Minibinder variants against a Bacillota RNA 2',3'-cyclic phosphodiesterase

The site on this RNA 2',3'-cyclic phosphodiesterase from Bacillota mixes aromatic and aliphatic side chains with charges of both signs and exposed backbone groups. A binder has to cover the nonpolar patches while finding partners for the polar groups that it takes out of water.

Target sequence: MRVFIAIELEEEVKKKVEKIQKKLKSYAQKGKFTDPGNFHLTLRFIGEVGEAEIKSIKNAIEKTATKEGFFELVMDQVGSFPKKNKEIVWVGVKGELDRLQNLYKDLEDALEGEGFLKEGRQYNPHITLGREIVLNRPLPSIQEEIKVMESILSVQKISLMESVRINGKLVYRPIYVKSLRV

Starting design, a 94-residue minibinder: MKVDEEEVARMDAADIKARFGGVDELDGLPLFDWVERQYYEALATYENSSDPEERERARKLKDYFEWAMDMIDGNGTFSTPYFLEFLARFLRRQ

Folding the sequences together gives this model.
């Protein structure tokens, strides 16, 4: 099965992200837009795993969750990563970023203890809106039209997510969820 | 650096880090571009092959590399050895 570790978004937050995505779509000539049900904040990509690795990943998640308490993030503005003449467009996060970085580091340390490679590159948290996007105007020129209103993202749990195709459609669903320290 | 999939499938995390640590390109391509090429090669085989076994292997590769592109984009960054560990896990399960 294909898995990753994420912070899930509450339904109300997903609806706010969807509103931003709809505004973005009005400036896009084309793109592959994330299904609104799949909006999330990735902590760690894993990939193809079996039962032994699932057990190891659950152990790492449990160890991480006992070290970190609840915290809050705030939706930041829309940004992008350019890929030639296409873009990956996302909503950023701000707020208690030091707590988020600690959560990421603790998770990476716990996974390394289970035999997984650490990522050596900087963790850049974001909520992907779409990829292969071709805008009809440069992103900076539409920032006011797609301005993100500040919304609180409560971080209270971390989830092991399964990536499956159902009727040709990519669906992300939680298969293990652990509450952070109360 | 050149990618031999059979070799990668036999590597553990330490082997991958030792060989691909600091590597910026695979077969002359940045990581995402290399993954995208793998996707389109598998897609072409899937669409054009008349061999049922070849088509099924190509279908699995096509689906994997499509998913890999989404995960690289969704994470914002991947190092080459980090991604190759994912690929090794997938290849060993085929």

All structures and binding effects here are computed, and none has been tested by experiment. Each variant is made from the running best and compared with it. Substitutions are always in the binder, and target residues are marked as such.

1. With S to T at position 79 and R to Y at position 93, predicted affinity stays where it was. In the binder's loop, T79 keeps serine's hydrogen bonds to target E119. On helix 5, Y93 adds hydrogen bonds to target E53 and the target G50 backbone, but small losses elsewhere may offset them. The starting design remains the running best.

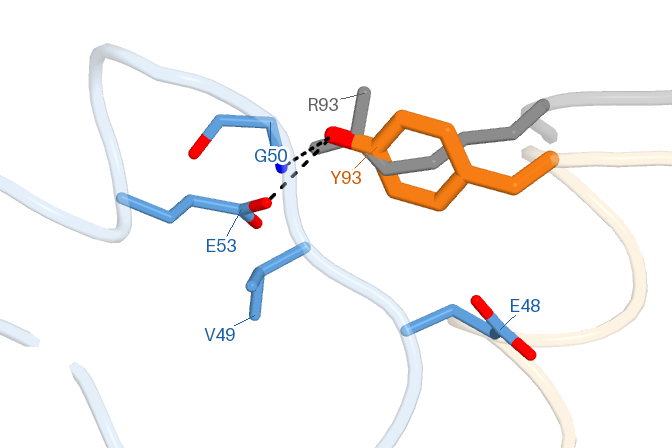
R to Y at position 93, with the old side chain gray, the new one orange, and target E48, V49, G50 and E53 blue. Only one of the repeated predictions is pictured each time, with dashes for its possible hydrogen bonds; a bond that most other predictions lack is treated as absent in the text.

2. The variant with F to D at position 78 and R to W at position 89 is predicted to be much the weaker binder. It gives up a loop ring that rests on target F45 and a helix 5 salt bridge to target E53. No reliable bound arrangement emerges, so neither substitution can be singled out, and both are dropped.

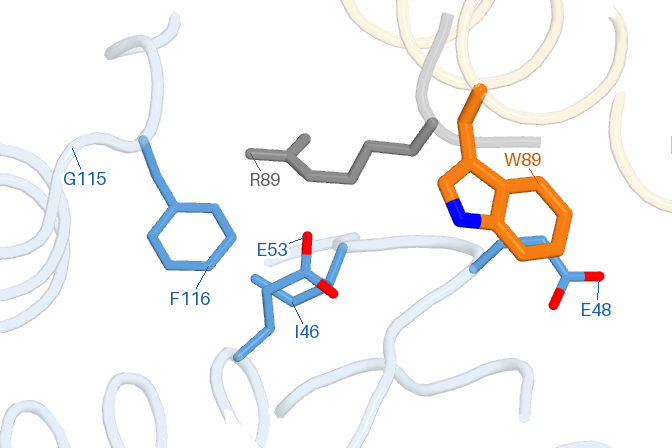
R to W at position 89, laid onto the earlier design's pose beside target I46, E48, E53, G115 and F116.

3. N to D at position 75 and R to L at position 89: modeled binding holds steady versus the running best. Position 75, on helix 4, only grazes target T42 and H126 with either side chain. L89 lies against target E53 without arginine's salt bridge, which suggests that this ion pair is dispensable. Neither substitution is kept.

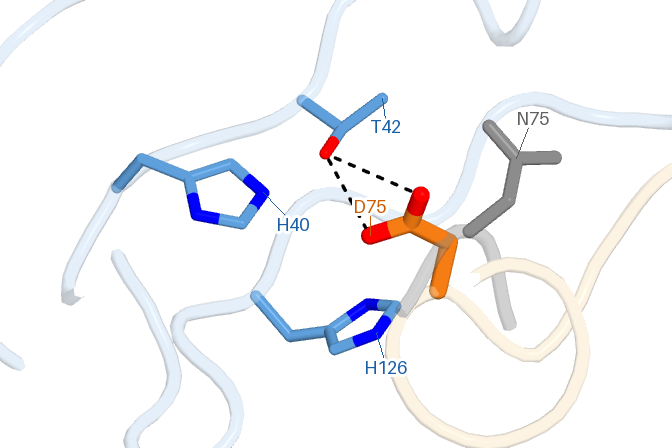
N to D at position 75, near target H40, T42 and H126.

4. With P to A at position 81, computed affinity is essentially unchanged. On helix 5, proline and alanine alike only brush target L117, so there is probably little to gain or lose. New salt bridges from binder E66 to target K32 and R131 bring no evident advantage, and P81 stays.

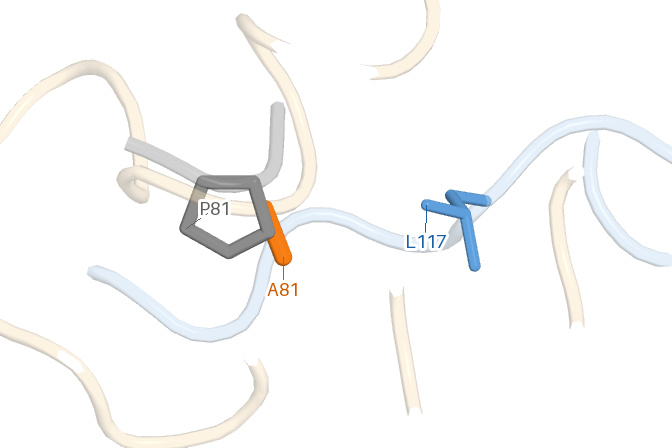
P to A at position 81, beside target L117.

5. The variant with F to I at position 32 is predicted to bind neither more strongly nor more weakly. Both side chains lean from helix 3 onto target K83, a contact that apparently does not need an aromatic ring. F32 is retained.

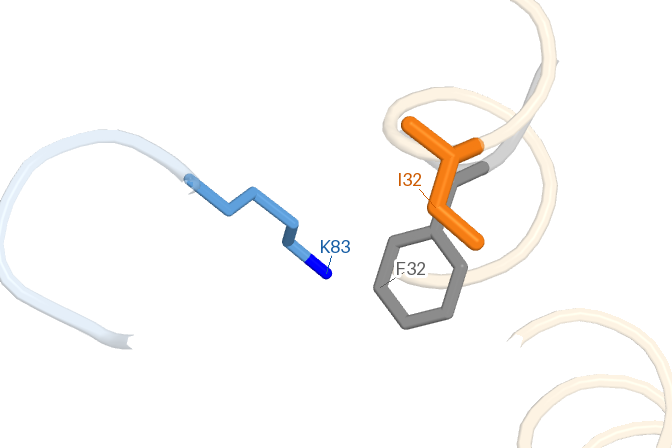
F to I at position 32, beside target K83.

6. G to E at position 74: predicted binding improves greatly over the running best. The helix 4 glycine offers just a hydrogen bond from its backbone to target H126. Glutamate keeps this, adds a bond from its backbone to target T128, and both touches and hydrogen-bonds to target Y172. Filling this space with a hydrogen-bond acceptor plausibly outweighs the lost salt bridge between binder R89 and target E53. This variant becomes the running best.

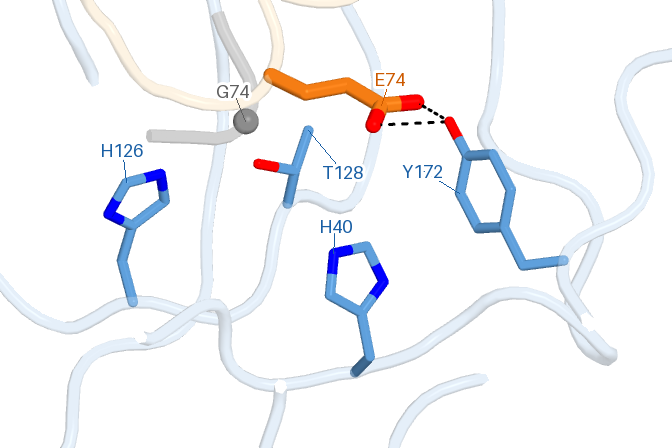
G to E at position 74, among target H40, H126, T128 and Y172.

7. With E to Q at position 85 and F to N at position 86, predicted affinity rises. On helix 5, Q85 gives up a salt bridge to target R44 but hydrogen-bonds to the target backbone at G115 as well as L117. N86 still meets target F45, trades contact with target I46 for G47, and bonds to the target E48 backbone. Neutral amides seem to suit this exposed backbone, though their separate contributions are unknown. Both are carried forward.

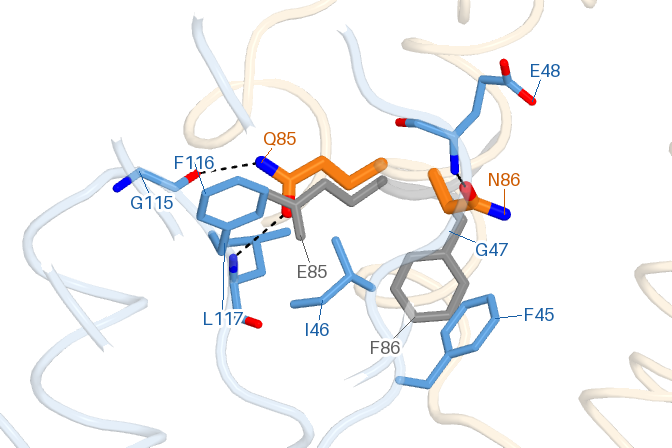
E to Q at position 85 and F to N at position 86, with target F45 through E48 and G115 through L117.

8. The variant with F to H at position 78 is expected to be the weaker binder. Histidine still lies against target F45 and gains a hydrogen bond to target E119, while binder S79 loses its bond to that side chain. The more polar ring may simply compete with its neighbor for a partner. F78 stays.

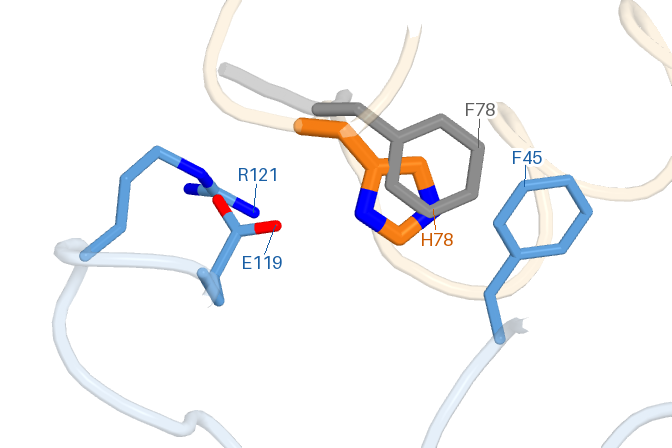
F to H at position 78, near target F45, E119 and R121.

9. S to D at position 50 and F to P at position 78: computed binding deteriorates sharply versus the running best. Loop position 50 makes no lasting target contact in either form. P78 loses the packing against target F45, and neighboring binder T77 lets go of target R121. The contacts point to the proline, but an indirect cost from D50 cannot be excluded. Both are dropped.

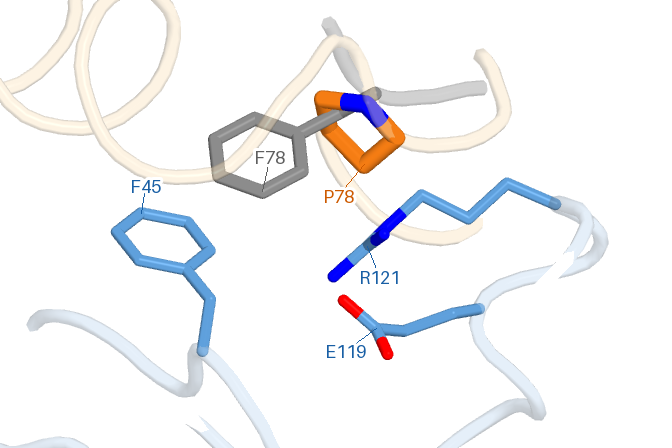
F to P at position 78, near target F45, E119 and R121.

10. With N to S at position 86, modeled affinity rises. Serine keeps the contact with target F45, and the hydrogen bond to the target backbone moves from E48 to I46. A short hydroxyl side chain may fit more easily against this strand. Binder W67 also settles against target S163, and S86 joins the running best.

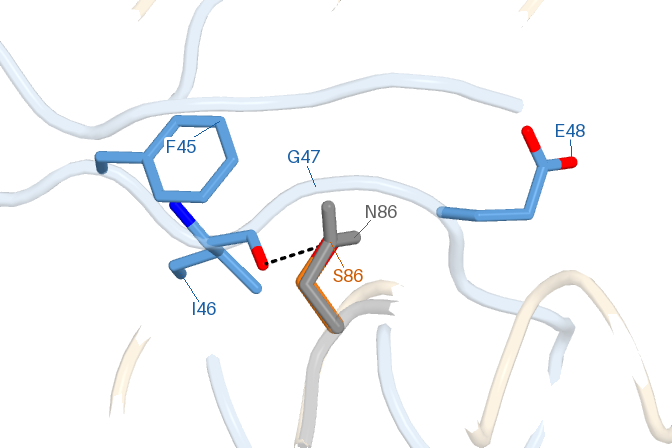
N to S at position 86, beside target F45, I46, G47 and E48.

11. The variant with D to I at position 73 and S to N at position 79 is predicted to bind far more weakly. On helix 4, I73 still touches target I88 and R131 but cannot form aspartate's salt bridges to target K83 and R131. N79 bonds to the backbone of target E119 but no longer to its side chain, and binder E74 loses its bonds to target T128 and Y172. Any of these polar losses could contribute, and neither substitution is kept.

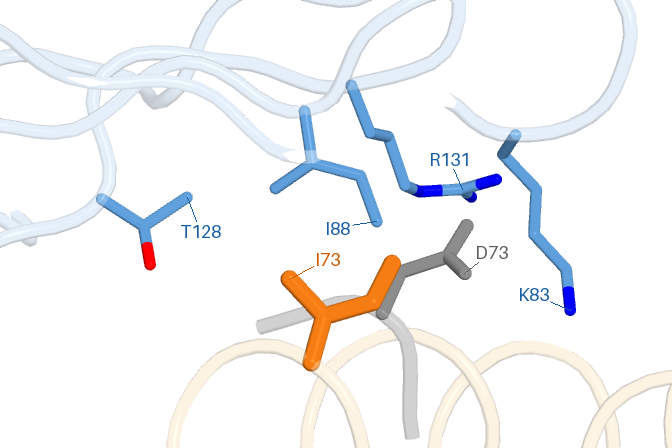
D to I at position 73, among target K83, I88, T128 and R131.

12. F to P at position 78, on its own: predicted binding deteriorates versus the running best. Proline does reach target F45 here, but binder S79 loses a hydrogen bond to target E119, and binder Y82 and S86 lose packing against target K118 and F45, respectively. Its constrained backbone may sit poorly with these neighbors. F78 stays.

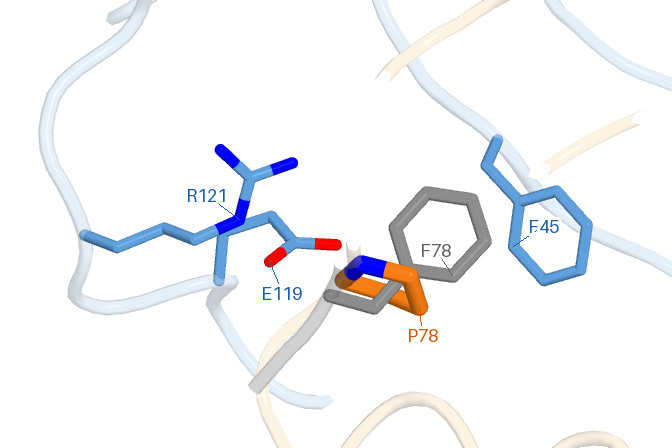
F to P at position 78, with target F45, E119 and R121.

13. With Y to V at position 82, expected affinity stays about where it was. The helix 5 tyrosine hydrogen-bonds to target R44 and the target F45 backbone. Valine cannot, but it keeps packing against target R44, F45 and E119 and exchanges target K118 for L117. Nonpolar contact appears to be sufficient here. The running best keeps Y82.

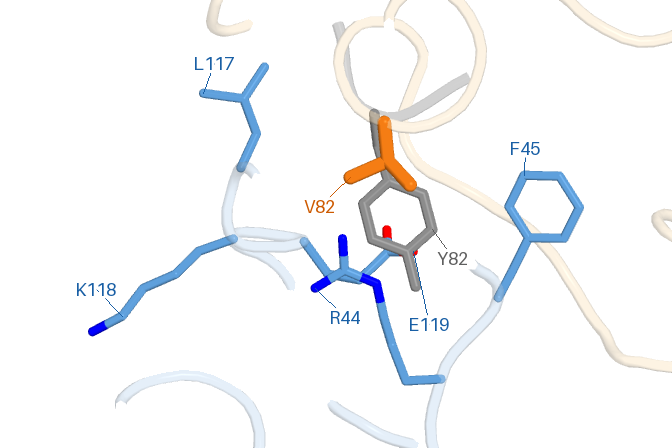
Y to V at position 82, among target R44, F45, L117, K118 and E119.

14. The variant with F to Y at position 32 is modeled as neither stronger nor weaker. The ring rests on target K83 as before, and the added hydroxyl finds no target partner. Together with the isoleucine result, this suggests a tolerant position. F32 is retained.

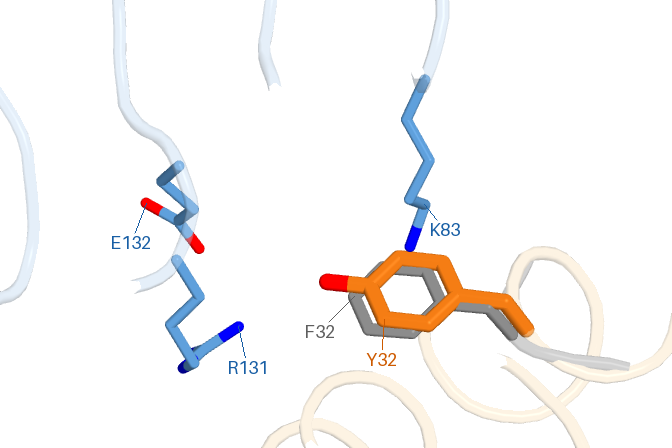
F to Y at position 32, near target K83, R131 and E132.

15. Y to D at position 82: predicted binding deteriorates greatly versus the running best. Aspartate forms a salt bridge with target R44, but it gives up tyrosine's packing and brings a negative charge close to target E119. The ion pair probably cannot repay the repulsion and lost contact. The substitution is dropped.

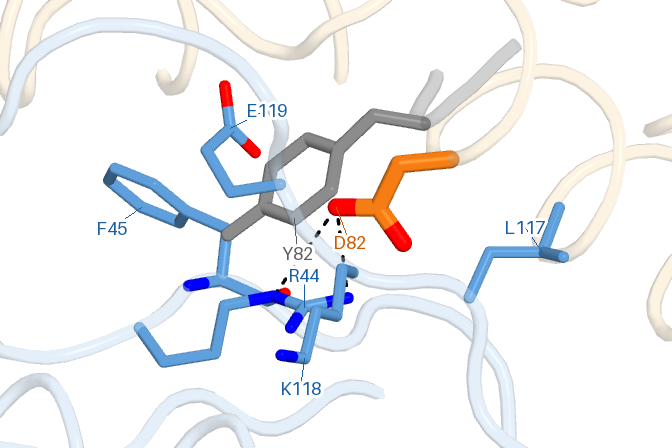
Y to D at position 82, among target R44, F45, L117, K118 and E119.

16. With F to P at position 78 and Y to V at position 82, computed affinity rises. P78 takes over the contact with target F45, while V82 lies against target R44, L117 and E119 without tyrosine's hydrogen bonds. Binder E36 also gains a salt bridge to target K84. On the same background, proline alone is unfavorable and valine alone neutral, so the gain belongs to the pair. The smaller valine may let the stiffer loop settle, although the contacts do not establish this. Both are carried forward.

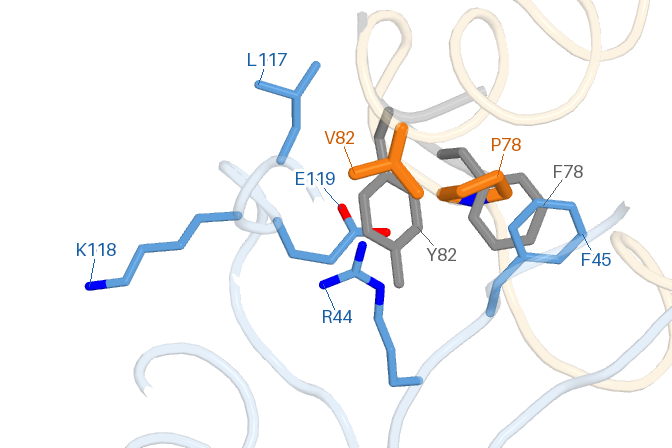
F to P at position 78 and Y to V at position 82, with target R44, F45, L117, K118 and E119.

17. The variant with M to E at position 71 is predicted to bind about as well as the running best. The helix 4 methionine nestles among target F4, S163, L170 and Y172. Glutamate touches target F45 and Y172 and hydrogen-bonds to target S163 and Y172, while binder E74 loses its own bond to that tyrosine. Gains and losses seem to cancel, and M71 stays.

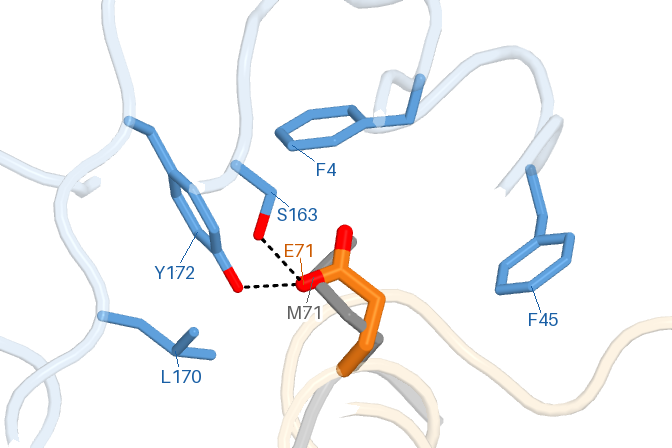
M to E at position 71, among target F4, F45, S163, L170 and Y172.

18. E to Q at position 74 and V to M at position 82: modeled binding deteriorates versus the running best. Q74 keeps the bonds to target T34 and T128 but loses the one to target Y172. M82 trades contact with target L117 for F45, and binder S79 loses a bond to target E119. Either substitution could be responsible, and neither is kept.

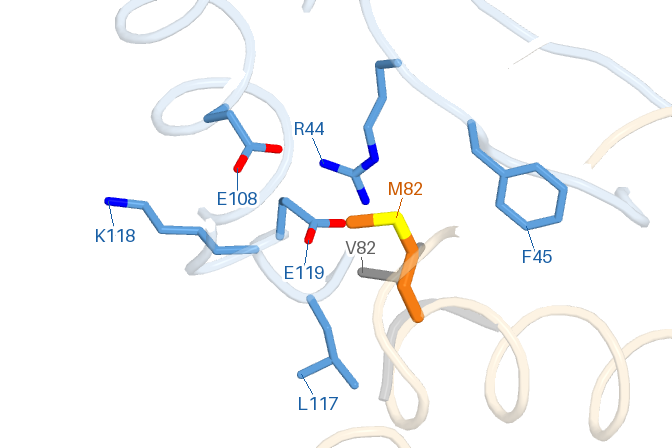
V to M at position 82, with target R44, F45, E108, L117, K118 and E119.

The best design overall is variant 16, which has a confidently modeled interface and is predicted to bind far better than the start. It carries G to E at position 74, F to P at position 78, Y to V at position 82, E to Q at position 85 and F to S at position 86.

Final sequence: MKVDEEEVARMDAADIKARFGGVDELDGLPLFDWVERQYYEALATYENSSDPEERERARKLKDYFEWAMDMIDENGTPSTPVFLQSLARFLRRQ

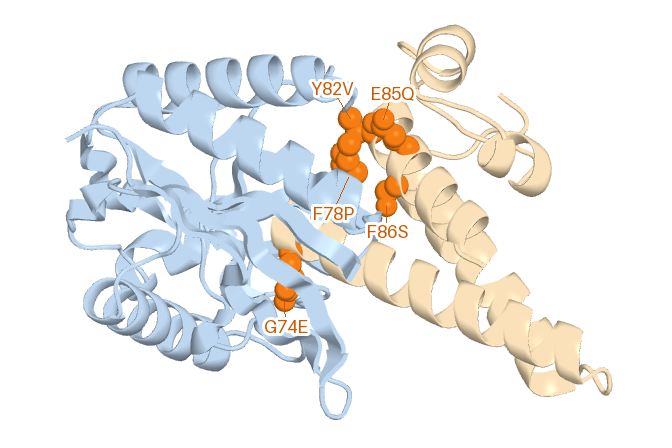
The whole final complex, with the target pale blue, the binder pale orange and the side chains that differ from the start as orange spheres.

Against this target, the predictions favor an interface carried by binder helices 4 and 5 and the loop between them. The clearest preference is for glutamate over glycine at position 74, where it reaches target T34 and Y172. Nearby, acidic binder D70 and D73 pair with the basic patch of target K83, R131 and R165, while binder W67 and M71 supply packing. Of these supporting positions, only 71 is varied alone, and it also accepts glutamate.

Along helix 5, the predictions favor neutral side chains that hydrogen-bond to target backbone: serine at position 86 and, with less direct support, glutamine at 85. Positions 78 and 82 do best with nonpolar contact against target F45 and the target loop from L117 to E119, and should be chosen together, since proline at 78 helps only alongside valine at 82. A small hydroxyl side chain at 79 preserves the bonds to target E119, while positions 32 and 81 tolerate the changes tried. The predictions argue against histidine at 78 and aspartate at 82 and, on the evidence of paired substitutions only, against adding a negative charge at 78 or removing one at 73 or 74.